Engineer: The surface this nanobody covers is a helix, with neighbouring strands and a loop, on the sigma factor-binding protein Crl from Photobacterium profundum.

Target: MTTDTIFPPHGRLMTKLTALGPYLRKQQSKEGEFFFDCLASCISANKSPEEREFWGWWLVLTATDIGFEYRYDFGRYDAKGNWIKGTLPAKHTEAVLKTLDDFYVKLTKFVKEDCQLDLQASAELEEAVLGSA

Starting nanobody: QVQLQESGGGLVQPGGSLRLSCAASGFAIKDSSMYWVRQAPEKGLEWVSTIMKNTGARYYADSVKGRFTVSRDNAKNTLYLQMNSLKPEDAAQYYCAKDDDDGGDDDLQYRGQGTQVTVSS

Predicted starting complex, target first:
Amino acid sequence: MTTDTIFPPHGRLMTKLTALGPYLRKQQSKEGEFFFDCLASCISANKSPEEREFWGWWLVLTATDIGFEYRYDFGRYDAKGNWIKGTLPAKHTEAVLKTLDDFYVKLTKFVKEDCQLDLQASAELEEAVLGSA
Amino acid sequence: QVQLQESGGGLVQPGGSLRLSCAASGFAIKDSSMYWVRQAPEKGLEWVSTIMKNTGARYYADSVKGRFTVSRDNAKNTLYLQMNSLKPEDAAQYYCAKDDDDGGDDDLQYRGQGTQVTVSS
Repeated sequence: MTTDTIFPPHGRLMTKLTALGPYLRKQQSKEGEFFFDCLASCISANKSPEEREFWGWWLVLTATDIGFEYRYDFGRYDAKGNWIKGTLPAKHTEAVLKTLDDFYVKLTKFVKEDCQLDLQASAELEEAVLGSA
Repeated sequence: QVQLQESGGGLVQPGGSLRLSCAASGFAIKDSSMYWVRQAPEKGLEWVSTIMKNTGARYYADSVKGRFTVSRDNAKNTLYLQMNSLKPEDAAQYYCAKDDDDGGDDDLQYRGQGTQVTVSS
């Protein structure tokens, strides 16, 4: 059920979401569903130089009747590029959470202020991201 | 001088609850992202939960989602971790930590001495 809400065309959304950071993955995105990820913190010196693994996050932004909902998860990309869900080690946590939170601020501003659309956590997210305290 | 003092740990039965506190001095907790981490004897330091300074967003490790809640009281300059439905695998030394504004060392160097949580069978 759509009311006064006007969504930007998909092409404009792709352009604007791409500009929010280096995170949007166009080939994994489609109309109404935008996939982002970040290889935020390299797993370093205790591993072979050819093993490039990173702790990071992914986020999916999905269209609703009045805006978007998001869901996200933490884990790492192994040397073969596979996503492995997992608990962040303490030493990588600051970098991972900072990139996600910085992105969330930009995403919120774009969706709520520039587009005047709703943005909320998906019901599938076991822990909701609450608004500002 | 940044100082953090954890308290509230103890012995609890599985399924029980504890509330940890982290009293901060030398900075205002509202101006920092604040972290809970834990360490079991044979494991490295594991992230548990964070409350972000900018958004107030709360993040949790999967192992504690739905059972633990991070919060803060800015007037008391105190961070809290409410732990419900405790399991034996939650037994650990728990630390609160402040983010590193300098951006150099990523080990969350501003930590207290910790408080021990023990879950008896």

Numbering is sequential along each chain. How do they meet?

Analyst: Structures and outcomes here are computed, not measured, with each mutation judged by how a prediction model scores the interface. The binder's framework and CDR2 cover a hydrophobic patch around target L97, while its acidic CDR3 lies near target E94. Each candidate is compared with its parent, the best design so far.

Engineer: In CDR2, binder T50 rests against target L97. What does T50Y do?

Analyst: Predicted affinity decreases sharply, and no reliable pose emerges. There is probably too little room for a ring.

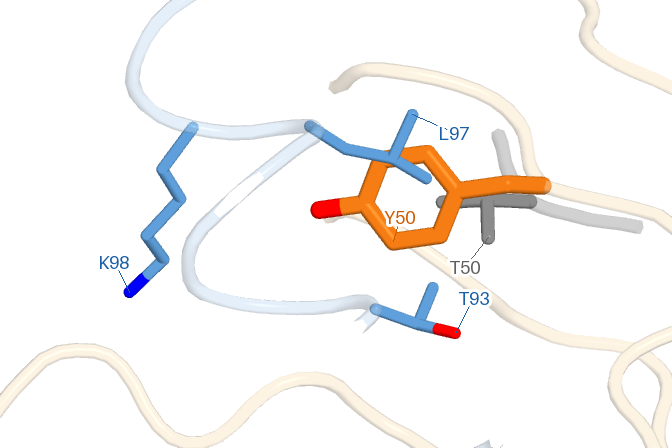
T50Y is shown with the old side chain gray, the new one orange, and target T93, L97 and K98 blue. Dashes in these pictures mark polar contacts in a single prediction; the text goes by what most predictions agree on, which may be fewer bonds.

Engineer: And D107Y, where the CDR3 aspartate only grazes target K91?

Analyst: It is far inferior by the score, with no dependable pose. So slight a contact doesn't explain the loss.

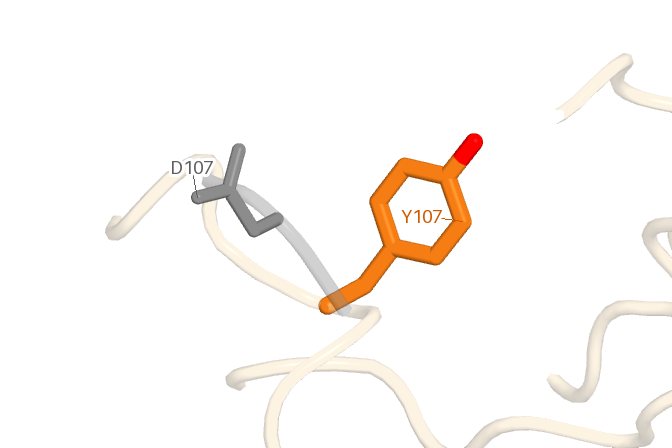
D107Y is shown with the old binder laid onto the new pose.

Engineer: Binder T55 in CDR2 touches and hydrogen-bonds to target D101. What about T55S?

Analyst: Predicted affinity increases, and this becomes the parent. Serine keeps the hydrogen bond without the packing, suggesting that the hydroxyl is the useful part.

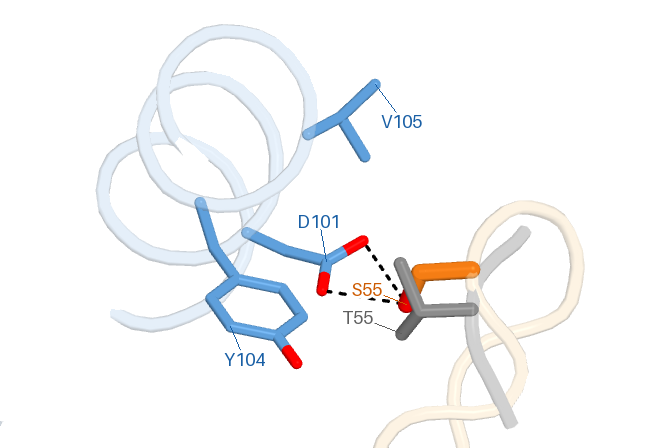
T55S appears beside target D101, Y104 and V105.

Engineer: Binder M52, also in CDR2, lies against target D101. How does M52K fare?

Analyst: It is expected to hurt badly. The binder has no convincing placement, perhaps because this site needs a nonpolar side chain despite the nearby acid.

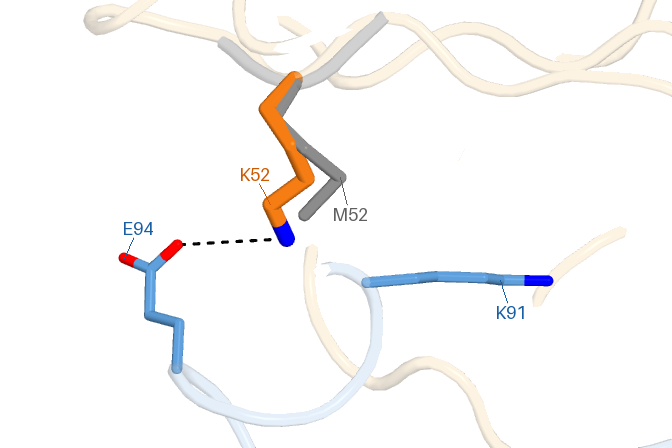
M52K appears with target K91 and E94, the old binder overlaid on the new pose.

Engineer: L108S shrinks a CDR3 leucine that contacts target E94. Does that matter?

Analyst: The score is about level, so the parent stays. Serine has no steady contact and the pose shifts. Framework contacts with target T87 and A90 give way to others with target F74, Y104 and E127, which may compensate.

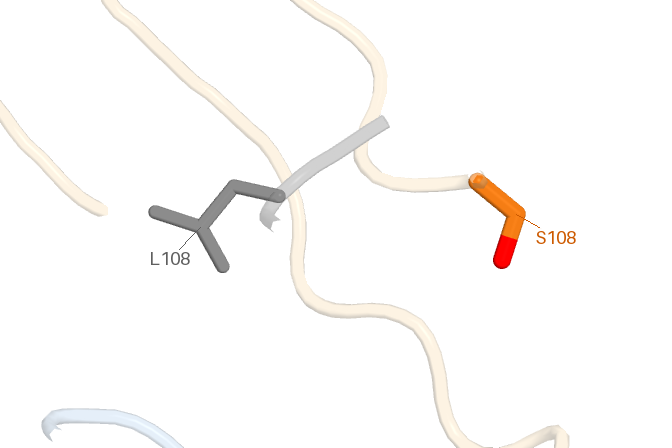
L108S is drawn with the old binder superimposed on the new pose.

Engineer: Binder Y59 in CDR2 nestles among target Y72, L97, L100 and D101, hydrogen-bonding to the last. What about Y59M?

Analyst: Predicted affinity decreases greatly, leaving no trustworthy pose. Methionine probably cannot replace the ring's broad packing, and it lacks the hydroxyl.

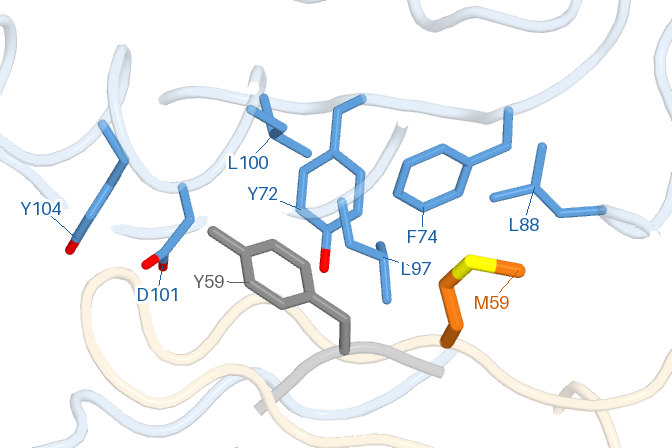
Y59M is shown among target residues including Y72, L97, L100 and D101.

Engineer: A57R in CDR2 comes with D106S in CDR3. The alanine brushes target D101 and Y104, and the aspartate brushes target E94. What happens?

Analyst: The pair is superior by the score and is carried forward. Binder R57 hydrogen-bonds to target Y70 and Y104, packs against the latter, and forms a salt bridge with target E127. Binder S106 hydrogen-bonds to target E94. Arginine's reach and the removal of an acid near another could both contribute.

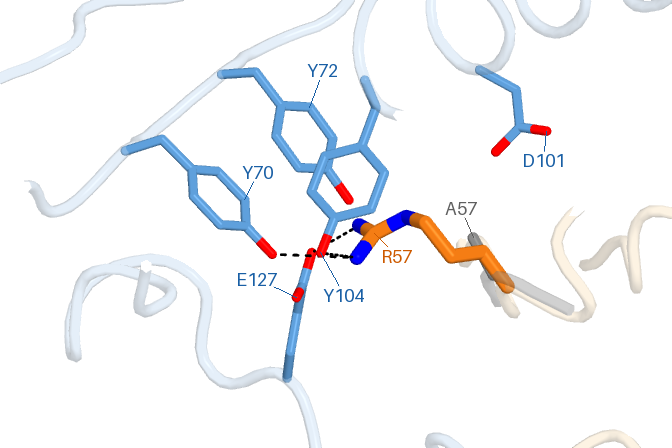
A57R appears with target Y70, Y72, D101, Y104 and E127.

Engineer: What about I51W with D99R? In CDR2, I51 contacts target A133, while D99 in CDR3 hardly reaches target E94.

Analyst: Predicted affinity is essentially unchanged, and neither is kept. The tryptophan finds no steady partner, and the arginine leans on target E94 without a salt bridge. The mutations may be neutral or may cancel.

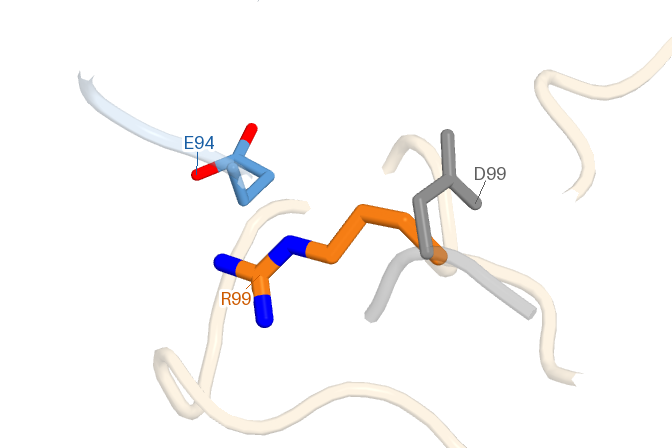
D99R is shown beside target E94.

Engineer: R57A removes the arginine that engages target Y70, Y104 and E127. How does it fare with D99G, at the edge of target E94?

Analyst: This candidate is inferior by the score. Alanine retains only packing against target Y104, and glycine remains marginal. The lost arginine contacts are the likely cause, though the pairing prevents certainty.

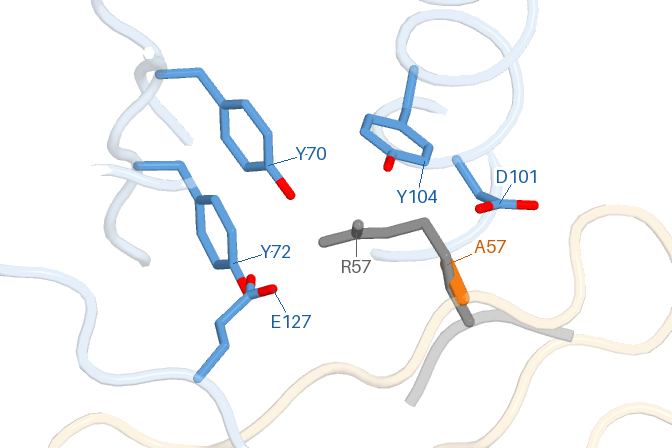
R57A is drawn with target Y70, Y72, D101, Y104 and E127.

Engineer: Binder D100 in CDR3 puts its negative charge near target E94. What does D100M do?

Analyst: Predicted affinity probably decreases, so the parent stays. The new residue makes a backbone hydrogen bond to target E94, but binder Y59 loses target L100, among other shifts. These mixed changes give no clear explanation.

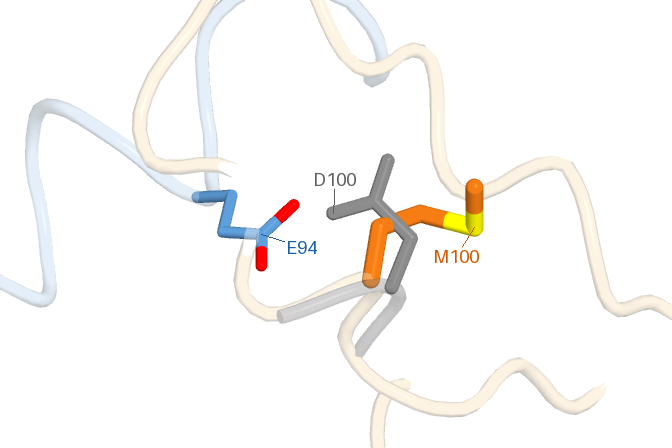
D100M appears next to target E94.

Engineer: And R58K, where the CDR2 arginine rests on target L130?

Analyst: It scores much like the parent and isn't adopted. Lysine touches the same leucine, so either long side chain seems adequate.

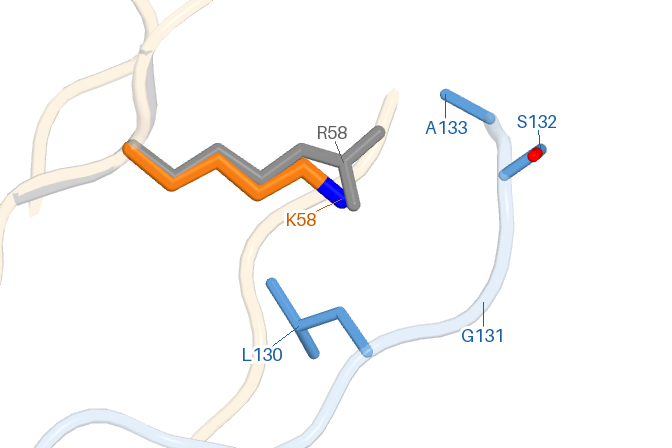
R58K is shown with target L130, G131, S132 and A133.

Engineer: K53D reverses a CDR2 charge that has no steady target contact. Any effect?

Analyst: Predicted affinity barely moves, and the parent stands. Aspartate finds no partner either, which may explain the tolerance.

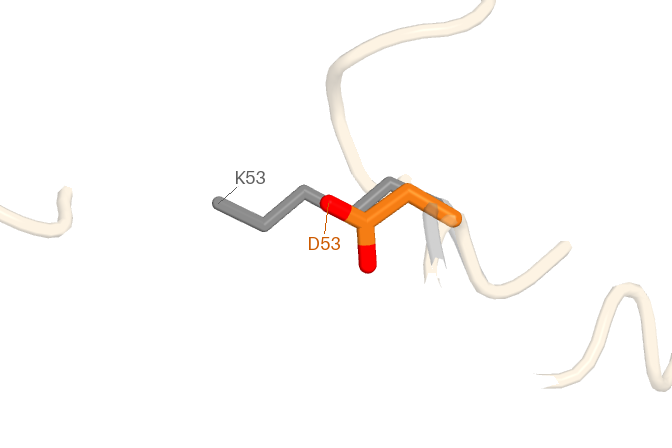
K53D is shown with no target residue close enough to draw.

Engineer: Binder S55 hydrogen-bonds to target D101. What if S55T restores the threonine?

Analyst: The two are about equal by the score, and serine stays. Threonine keeps the bond and packs against that aspartate again. Serine's earlier advantage may depend on the surrounding residues, which have since changed.

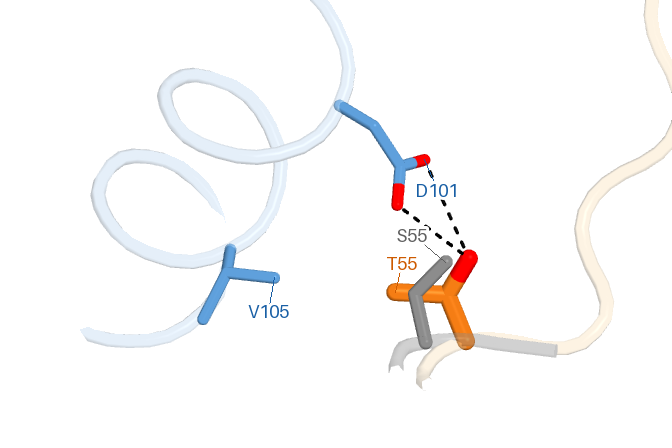
S55T appears beside target D101 and V105.

Engineer: Y59W enlarges the ring lying against target Y72, L97, L100 and D101. How does that go?

Analyst: It is expected to hurt. Tryptophan keeps those contacts and the hydrogen bond, and adds target Y104. However, binder M52 loses target L97, and binder R57 loses its bond to target Y104. The larger ring may displace its neighbours.

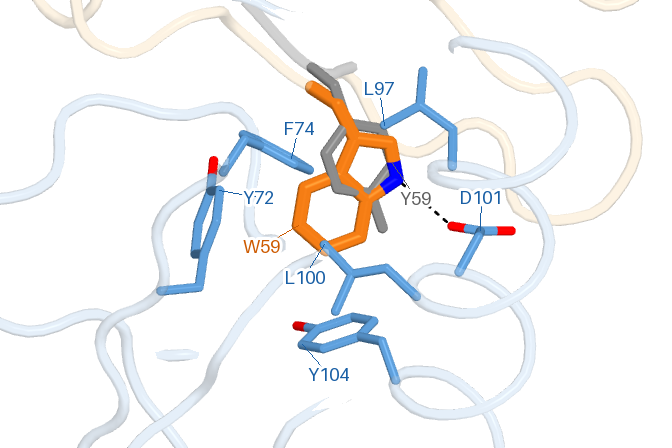
Y59W is drawn among target Y72, F74, L97, L100, D101 and Y104.

Engineer: What about L108F, at the CDR3 leucine touching target E94?

Analyst: Predicted affinity increases, making this the parent. Phenylalanine settles against target A90, while binder L45 and E46 release target A90 and T87. Binder S55 adds packing with target Y104, and binder R57 adds packing with target Y70 and a hydrogen bond to target Y72. The ring may favor a seating that suits CDR2.

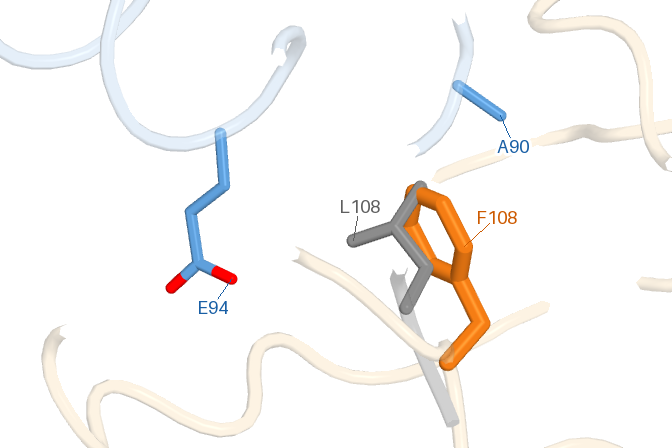
L108F is shown with target A90 and E94.

Engineer: M52H and Y59K come together. Both old residues contact target L97 and D101, and the tyrosine also meets target Y72 and L100. What is the result?

Analyst: By the score it is far inferior, and no credible pose remains. Polar replacements probably suit this hydrophobic patch poorly, but their effects can't be separated.

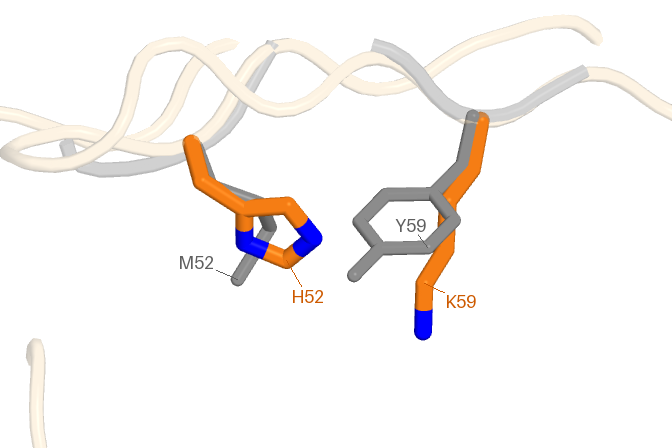
Y59K and M52H are shown with the old binder laid onto the new pose.

Engineer: And M52R alone, replacing the methionine against target L97 and D101?

Analyst: Predicted affinity decreases steeply, even though arginine forms a salt bridge with target D101 and touches target K98. It no longer covers target L97, and the ion pair may not repay the cost of burying a charge.

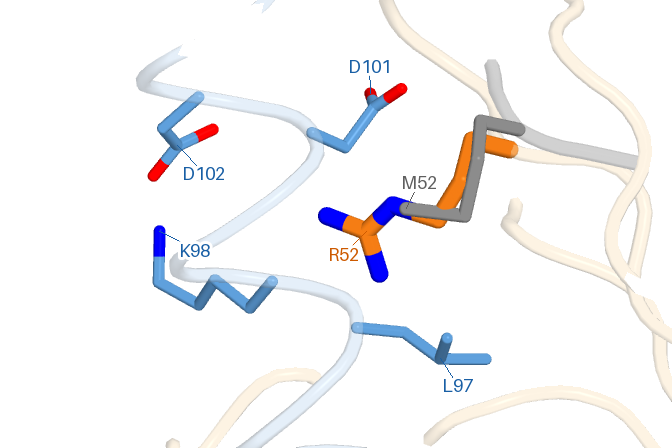
M52R appears with target L97, K98, D101 and D102.

Engineer: Consider R57D with G103D. The arginine engages target Y70, Y72, Y104 and E127, while the CDR3 glycine has no steady contact.

Analyst: Together they are expected to hurt severely. The binder takes a different pose, where neither aspartate holds a contact. Losing arginine's network and placing an acid near target E127 is a plausible cause, though G103D may contribute.

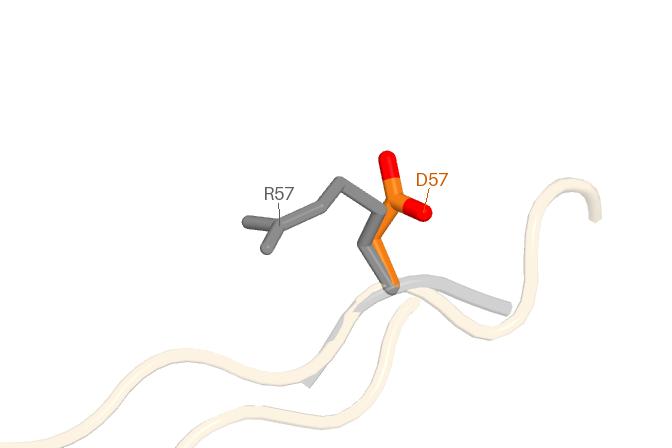
R57D is drawn with the old binder overlaid on the new pose.

Engineer: M52V puts a short, branched side chain where methionine meets target L97 and D101. How does it compare?

Analyst: It is greatly inferior by the score. The pose changes, with valine against target T15. Being nonpolar is apparently not enough, and methionine's length and flexibility probably matter too.

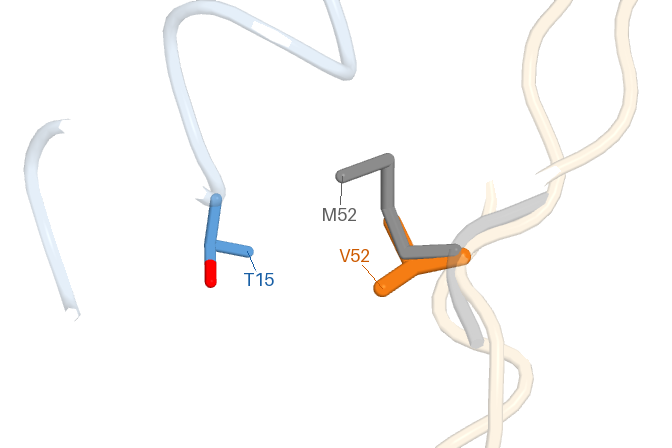
M52V appears with target T15, the old binder superimposed on the new pose.

Engineer: Which design is best overall?

Analyst: The one carrying T55S, A57R, D106S and L108F. It is far superior to the start by the score, and its interface is confidently predicted.

Final sequence: QVQLQESGGGLVQPGGSLRLSCAASGFAIKDSSMYWVRQAPEKGLEWVSTIMKNSGRRYYADSVKGRFTVSRDNAKNTLYLQMNSLKPEDAAQYYCAKDDDDGGDSDFQYRGQGTQVTVSS

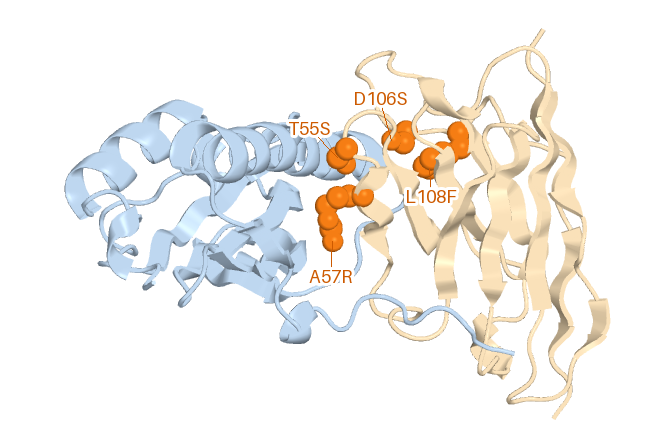
The final complex shows the target pale blue, the binder pale orange, and side chains that differ from the start as orange spheres.

Engineer: What does this target want from a binder?

Analyst: The predictions favor a closely fitted cover over target L97, made from binder W47, a small residue at 50, methionine at 52 and tyrosine at 59. Binder Y59 and a small hydroxyl side chain at 55 supply hydrogen bonds to target D101.

Around that core, they favor binder arginine at 57, reaching the target's tyrosines and E127, together with serine at 106 near target K91 and E94. Phenylalanine at binder 108 suits the spot by target A90. Binder positions 53 and 58 tolerate the substitutions tried.

The predictions argue against a bulky ring at binder 50, a charged or shortened side chain at 52, replacing the tyrosine at 59, and probably an acid at 57. An added contact or salt bridge is not expected to help if it disturbs the packing over target L97.